# Nanobody edits against a phage tail assembly protein

Target, a phage tail assembly protein from Pseudomonadota: MENTTNQADDAAGLTEEEAARVEYTDDAVAVTLLEPLTFKASKLDDERTIERLVLPKKIKGKHLQAMDKAAGEMGKTLALLATLARIPVAAAGELDARDIDVAMKAVTPFLPKLPATGRY

Starting binder, a nanobody of 116 residues: QVQLQESGGGLVQAGGSLRLSCAASGNLDIFLAMGWYRQAPGKEREFVAGIRLLIPDYADSVKGRFTISRDNAKNTVYLQMNSLKPEDTAVYYCAALDRSNLNLYWGQGTQVTVSS

Structure prediction before any mutation:
């Protein structure tokens, strides 16, 4: 069985459909969720429903530090997404797995990366 | 102190496959990124593949042929190399980026030789 050539450009790893849900602005990456997220910020707050995650392009040390207290790759991923999107970690845990995948693909270009050459 | 040790290199015929391993002394959770570089004689060390959290990235020259993966239970990162070409001949180095200080750690390298 031979696969046909993909027409979608997955530069950042996004399919064409996934990329249509991602919007880049000067300061942020906005990801439209397949599954809206409903949560309370605290016990006393009303429920909020969000249909988008808004993630800053300028990722700071405090965002990386949020991962220190979480265990495992998924735990650290959710901790990072929660702090970037300014939602509780428990709320990030309720995200649809497909939305986690797209959000990470969209924001990963703005994280520290391995250098192109061994200059570091 | 973190140490990275590569293994799995060797001599292979063109079109063949090899799997490189990089074992870390300690928990991989301290690394934001891990990956592989290669250096052929007379050339600069170049990026081959990396993985940040759950997201892999590949140099254009290896896309579709190489796959990076991570096994946290074994504190090991793998590079599966398929459809090898003579141009892939190089010393392959494991690298890791520490999340807290952004320092790079390097392995000692493993030789991959692809004969025609």
């Amino acid at each position: 069985m031979e696969n046909t050539t993909n027409q979608a450009d997955d530069a950042a790893g996004l399919t064409e459909e996934e990329a249509a849900r991602v919007e880049y602005t000067d300061d942020a990456v906005a990801v439209t969720l397949l599954e809206p997220l409903t949560f309370k910020a605290s016990k006393l707050d009303d429920e909020r429903t969000i249909e988008r995650l808004v993630l800053p392009k300028k990722i700071k040390g405090k965002h990386l530090q949020a991962m220190d207290k979480a265990a495992g790759e998924m735990g650290k991923t959710l901790a990072l997404l929660a702090t970037l999107a300014r939602i509780p970690v428990a709320a990030a845990g309720e995200l649809d797995a497909r939305d986690i995948d797209v959000a990470m693909k969209a924001v990963t270009p703005f994280l520290p990366k391995l250098p192109a050459t061994g200059r570091y | 102190q973190v140490q990275l040790q590569e293994s799995g290199g060797g001599l292979v015929q063109a079109g063949g496959s090899l799997r490189l391993s990089c074992a870390a002394s300690g928990n991989l959770d301290i690394f934001l990124a891990m990956g592989w570089y290669r250096q052929a004689p007379g050339k600069e060390r170049e990026f081959v593949a990396g993985i940040r959290l759950l997201i892999p990235d590949y140099a254009d020259s290896v896309k579709g042929r190489f796959t990076i993966s991570r096994d946290n239970a074994k504190n090991t990162v793998y590079l599966q190399m398929n459809s090898l070409k003579p141009e892939d001949t190089a010393v392959y180095y494991c690298a890791a980026l520490d999340r807290s200080n952004l320092n790079l750690y390097w392995g000692q390298g493993t030789q991959v030789t692809v004969s025609s």

The site combined a helical surface on the target, including Met67, Asp68, Glu73, Lys76 and Met104, with a loop running from Leu111 toward the C-terminus. The binder's CDR2 lay mainly against the helices, while CDR1 and CDR3 reached both regions and the framework lined the loop. Numbering is sequential along each chain, rather than by an antibody scheme.

All structures and binding outcomes here came from computational prediction, not measurement. Each variant was compared with the baseline, the best design up to that point. Edits always name binder residues.

## Leu54Ile, Asp57Asn and Arg99Tyr

With Leu54Ile, Asp57Asn and Arg99Tyr, predicted binding went up. In CDR2, Ile54 kept leucine's contact with the target's Glu73 and added Met74, Thr77 and Met104, while Asn57 only grazed the target. In CDR3, Tyr99 still packed against the target's Leu64 and Met67, but replaced a salt bridge to Asp68 with hydrogen bonds to Asp68 and Lys76. A ring with a hydroxyl plausibly suited this mixed surface. All three edits entered the baseline.

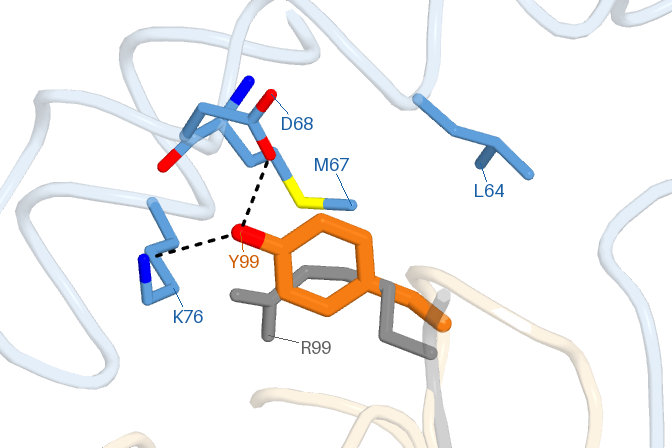
Arg99Tyr beside target Leu64, Met67, Asp68 and Lys76, with the old side chain gray, the new one orange and target residues blue. In every panel, a dashed line is a polar contact in that particular model; the text follows the consensus of the predictions, so the two can differ.

## Gly50Lys and Leu102Pro

The predicted effect of Gly50Lys and Leu102Pro was a large reduction in binding. Gly50 in CDR2 had lain near the target's Leu114, and Leu102 in CDR3 against Pro112. The variant could not be placed reliably, so crowding by lysine or backbone strain from proline remained conjecture.

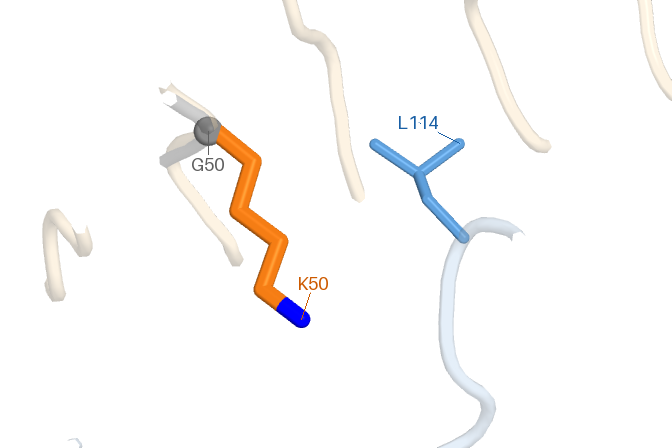
Gly50Lys with target Leu114.

## Ile54Val and Asn57Arg

For affinity, Ile54Val and Asn57Arg were predicted to be strongly detrimental. Valine shortened a side chain that had reached the target's Met74, Thr77 and Met104, and arginine added charge at the interface's margin. No dependable binding geometry emerged to distinguish their effects.

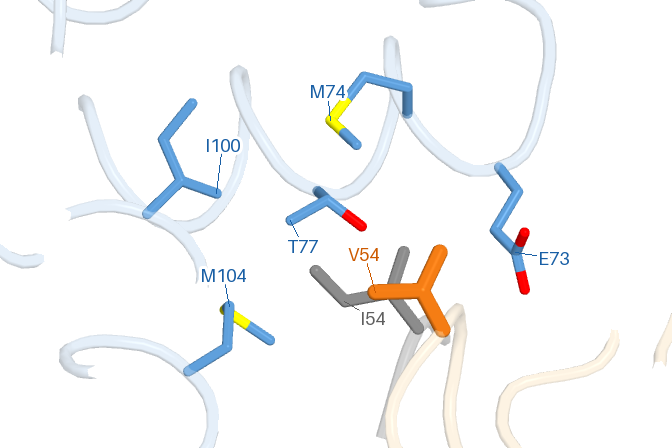
Ile54Val, laid onto the earlier design's pose, with target Glu73, Met74, Thr77, Ile100 and Met104.

## Arg52Val and Leu104Val

Arg52Val and Leu104Val probably left the binder holding the target more tightly, according to the model. Arg52 in CDR2 had hydrogen-bonded to the target backbone at Thr108 and Leu111, but sat near the positive Lys113. Valine kept only the packing on Thr108, so relief of charge repulsion may have outweighed the lost bonds. In CDR3, Val104 still met the target's Pro115, and the binder's Leu97 and Trp106 gained loop contacts. Both edits were carried forward.

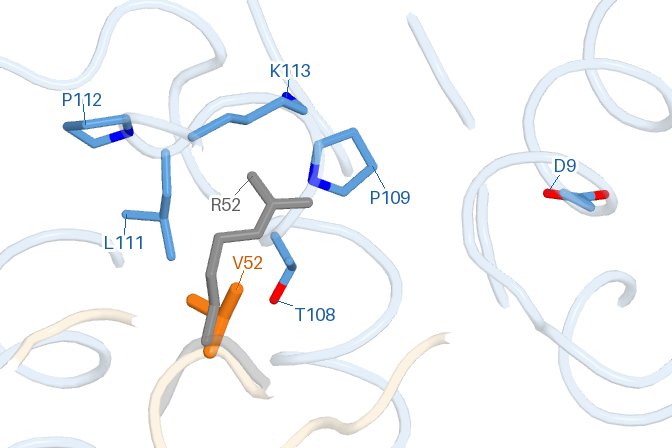
Arg52Val with target Thr108, Leu111, Pro112, Lys113 and nearby residues.

## Ala95Arg and Leu102Met

Given Ala95Arg and Leu102Met, the model expected greatly diminished binding. In CDR3, Arg95 merely brushed the target's Leu114 and Tyr120, and Met102 preserved the Pro112 contact. The binder's Leu97 lost Lys113 and Leu114, suggesting that the bulky, charged arginine may have unsettled the loop.

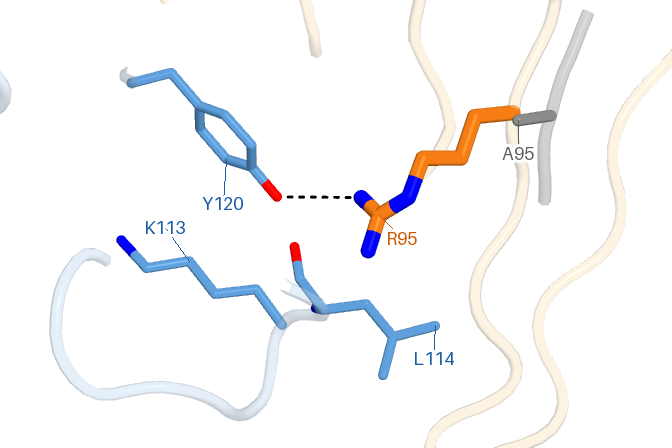
Ala95Arg with target Lys113, Leu114 and Tyr120.

## Leu32Ile, Ile55Glu and Val104Ile

With Leu32Ile, Ile55Glu and Val104Ile, predicted binding fell sharply. In CDR1, Ile32 all but lost leucine's hold on the target's Pro112. In CDR2, Glu55 kept the target's Met104 and Lys105 but brought negative charge near Asp101, a likely repulsion. The binder's Ile104 widened its loop contacts, apparently without compensating.

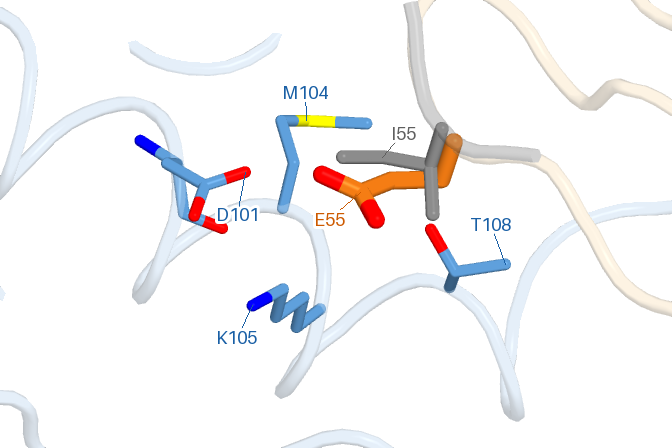
Ile55Glu with target Asp101, Met104, Lys105 and Thr108.

## Met34Ser, Gly35Met and Tyr99Ala

The computed effect of Met34Ser, Gly35Met and Tyr99Ala was a steep reduction in binding. In CDR1, Ser34 made no stable contact, and Met35 packed against the target's Leu114 while the binder's Ala33 lost it. Ala99 was too short to reproduce tyrosine's packing or hydrogen bonds, a plausible major cost.

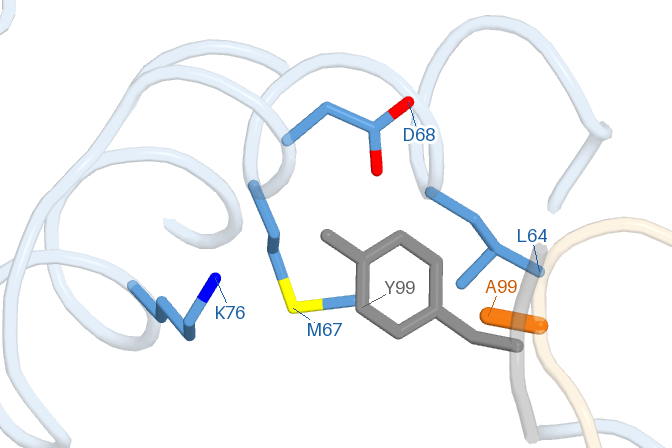
Tyr99Ala with target Leu64, Met67, Asp68 and Lys76.

## Ile55Val, Pro56Lys and Ser100Arg

The predicted effect of Ile55Val, Pro56Lys and Ser100Arg on affinity was beneficial. In CDR2, Val55 retained the target's Met104 and Lys105, and Lys56, like proline, made no lasting contact. Arg100 in CDR3 only skimmed the target's Asp68. The binder's Asp29 traded its salt bridge with Lys76 for packing on Ala71 and Lys76 and a hydrogen bond to the Gly72 backbone. These contacts did not clearly explain the gain. All three edits joined the baseline.

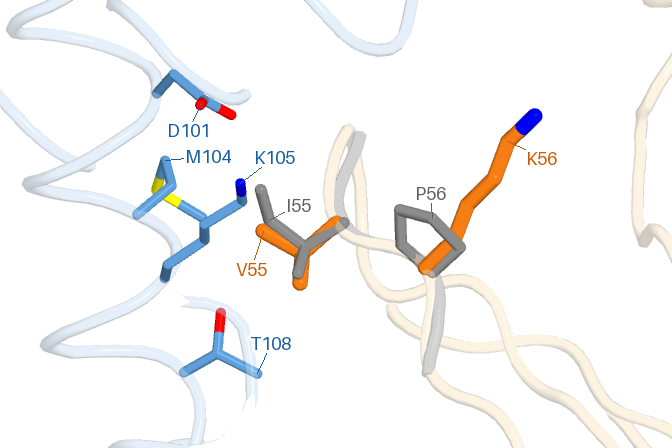
Ile55Val and Pro56Lys with target Asp101, Met104, Lys105 and Thr108.

## Val52Leu and Ile54His

Val52Leu and Ile54His probably left the binder much less tightly bound in the model. Leu52 met the target's Leu111 instead of Thr108. His54 formed hydrogen bonds with the target's Glu73 and Asp101 but gave up Met74 and Thr77, suggesting that polar bonds were a poor exchange for packing here.

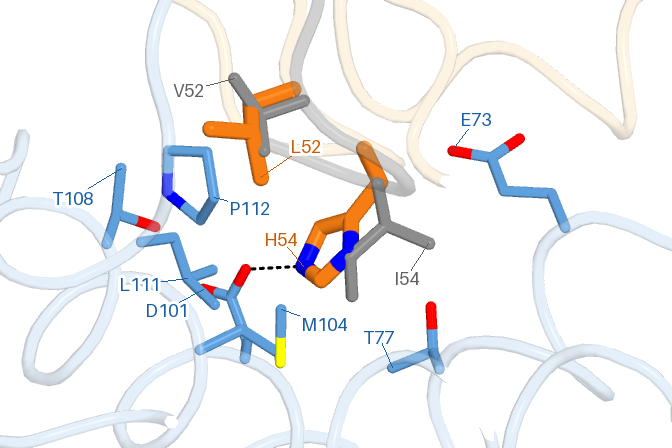
Ile54His and Val52Leu with target Glu73, Thr77, Asp101, Met104, Thr108, Leu111 and Pro112.

## Ile54Leu and Val104Leu

Given Ile54Leu and Val104Leu, both returns to starting residues, the model expected diminished binding. Leu54 lost the target's Met104, and the binder's Leu104 and Leu97 both lost Leu114. Hydrophobic character was preserved, so side-chain shape seemed to matter at one or both edited positions.

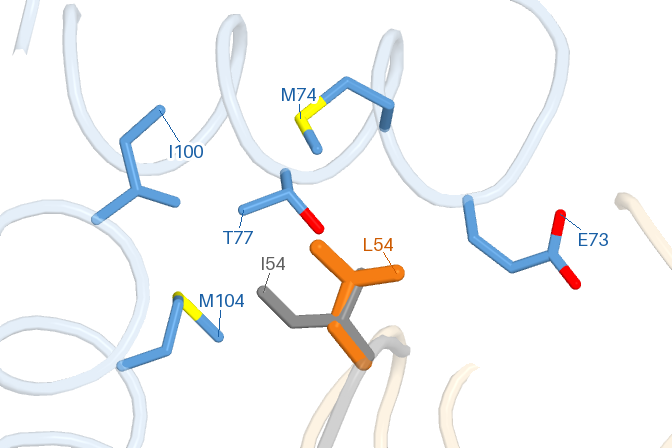
Ile54Leu with target Glu73, Met74, Thr77, Ile100 and Met104.

## Leu32Asp, Leu53Gln and Leu97Met

With Leu32Asp, Leu53Gln and Leu97Met, predicted binding dropped markedly. Asp32 gained a salt bridge to the target's Lys76 but abandoned Leu111 and Pro112. In CDR2, Gln53 kept the target's Met104 but lost Met67 and Lys76, and Met97 lost Pro112. The new charge pair apparently could not replace so much nonpolar contact.

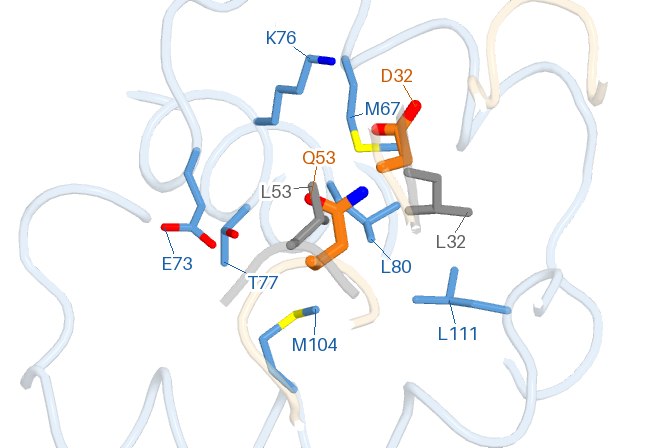
Leu53Gln and Leu32Asp with target Met67, Lys76, Met104, Leu111 and nearby residues.

## Leu32Ala, Ala33Gly and Leu102Gly

Against the baseline, Leu32Ala, Ala33Gly and Leu102Gly greatly reduced predicted binding. The original side chains had together covered the target's Leu111, Pro112 and Leu114, and none of the replacements held a contact. The glycines may also have loosened CDR1 and CDR3.

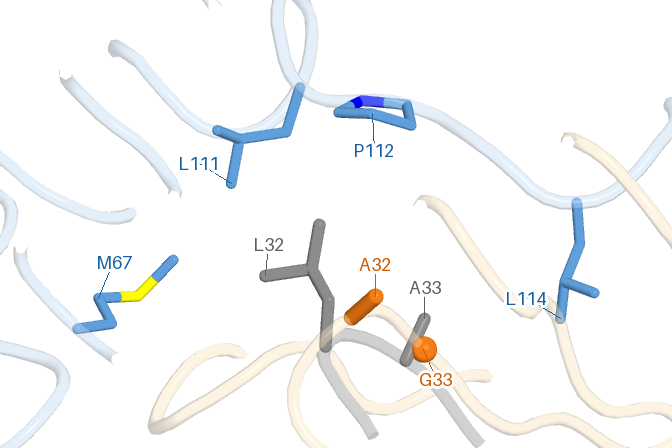
Leu32Ala and Ala33Gly with target Met67, Leu111, Pro112 and Leu114.

## Asp29Ser, Leu97Val and Leu102Ile

The expected effect of Asp29Ser, Leu97Val and Leu102Ile on affinity was severely detrimental. Ser29 in CDR1 lost aspartate's contacts with the target's Ala71, Gly72 and Lys76, and the binder's Tyr99 also lost Lys76. Val97, perhaps too short, kept the target's Leu114 but not Pro112, which Ile102 still reached.

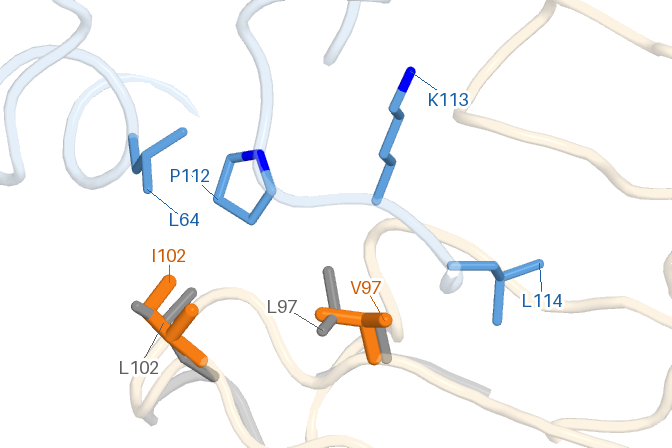
Leu97Val and Leu102Ile with target Leu64, Pro112, Lys113 and Leu114.

## Asp29Leu, Ile54Phe and Ala95Ser

By prediction, Asp29Leu, Ile54Phe and Ala95Ser left the binder holding on far less tightly. Leu29 packed on the target's Gly72, Glu73 and Lys76 but lacked aspartate's hydrogen bond. Phe54 exchanged the target's Glu73 and Met74 for Ile100 and Asp101, possibly because the ring did not fit isoleucine's space. Ser95 made closer contact with the target's Leu114.

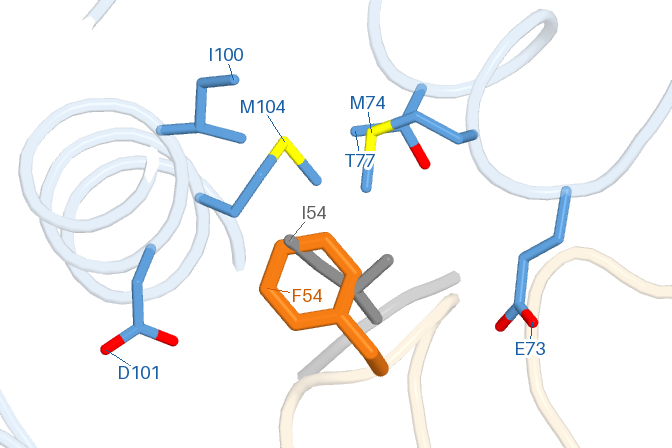
Ile54Phe with target Glu73, Met74, Thr77, Ile100, Asp101 and Met104.

## Ile54Ser, Leu97Ile and Arg100Tyr

Given Ile54Ser, Leu97Ile and Arg100Tyr, the model expected much weaker binding. Ser54 made a backbone hydrogen bond with the target's Glu73 but lost Met74, Thr77 and Met104, and Ile97 lost Pro112. Tyr100 packed against and hydrogen-bonded to the target's Asp68, seemingly too little to offset the missing packing.

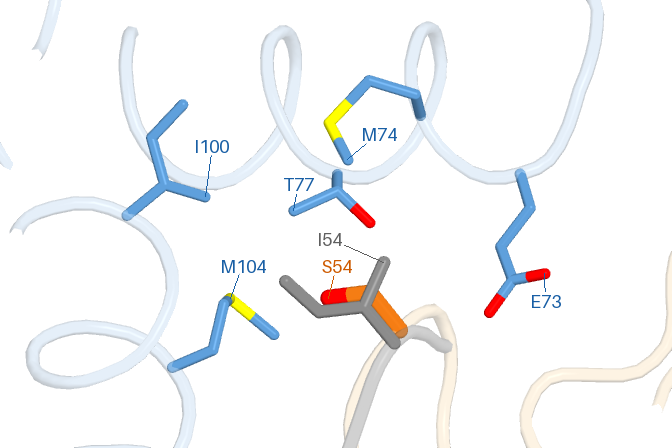
Ile54Ser with target Glu73, Met74, Thr77, Ile100 and Met104.

## Leu32Ile and Tyr99Ile

With Leu32Ile and Tyr99Ile, predicted binding went down steeply. Ile32 left the target's Leu111 and Pro112, only brushing Leu64 and Met67. Ile99 kept the target's Met67 but lost Leu64 and the hydrogen bonds to Asp68 and Lys76. Hydrophobicity alone appeared insufficient.

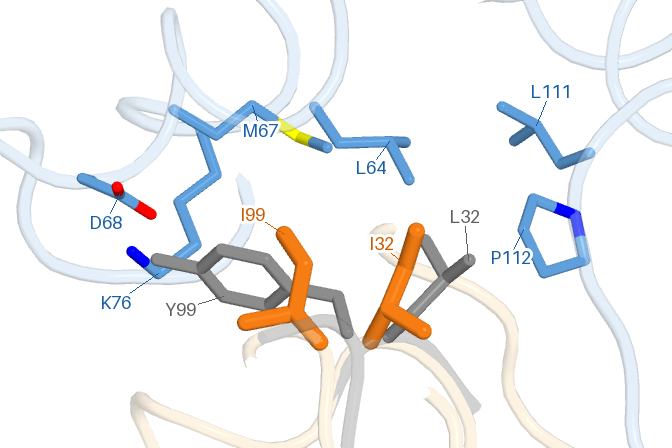
Tyr99Ile and Leu32Ile with target Leu64, Met67, Asp68, Lys76, Leu111 and Pro112.

## The final design

The best design carried Arg52Val, Leu54Ile, Ile55Val, Pro56Lys, Asp57Asn, Arg99Tyr, Ser100Arg and Leu104Val. It was predicted to bind far better than the starting nanobody, with a confidently modelled interface.

Final sequence: QVQLQESGGGLVQAGGSLRLSCAASGNLDIFLAMGWYRQAPGKEREFVAGIVLIVKNYADSVKGRFTISRDNAKNTVYLQMNSLKPEDTAVYYCAALDYRNLNVYWGQGTQVTVSS

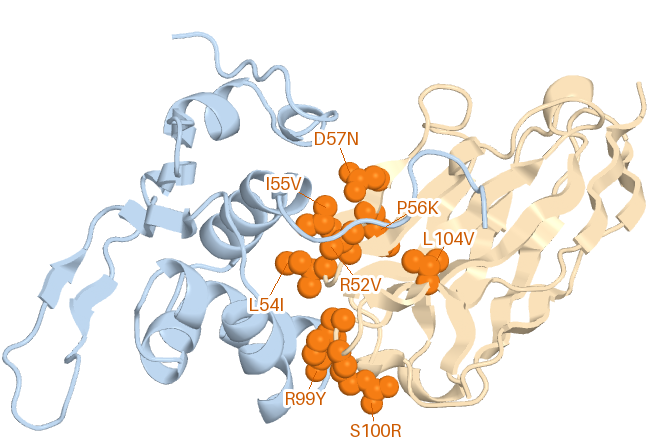
The whole final complex, with the target pale blue, the binder pale orange and side chains that differ from the start as orange spheres.

## What the predictions favor

Because edits always came in groups, these preferences are inferences. On the target's helices, the predictions favored aliphatic side chains across binder positions 52 to 55, with Leu53 and Ile54 meeting the methionine-rich surface. Polar groups suited the charged edge: the binder's Tyr99 bridged Asp68 and Lys76 while covering Leu64 and Met67, and its Asp29 bonded to the Gly72 backbone.

Along the target's Leu111 to Pro115, they favored leucines at binder positions 32, 97 and 102, alanine at 33 and valine at 104. Framework Tyr37, Arg45 and Trp106 held the rest of the loop, while Arg70 and Asn72 engaged the target's Glu73.

The predictions argued against placing like charges near the target's Lys113 or Asp101, putting long charged side chains at binder positions 50 or 95, and shrinking the residues that covered the loop. Above all, they disfavored giving up close nonpolar packing for a new hydrogen bond or salt bridge.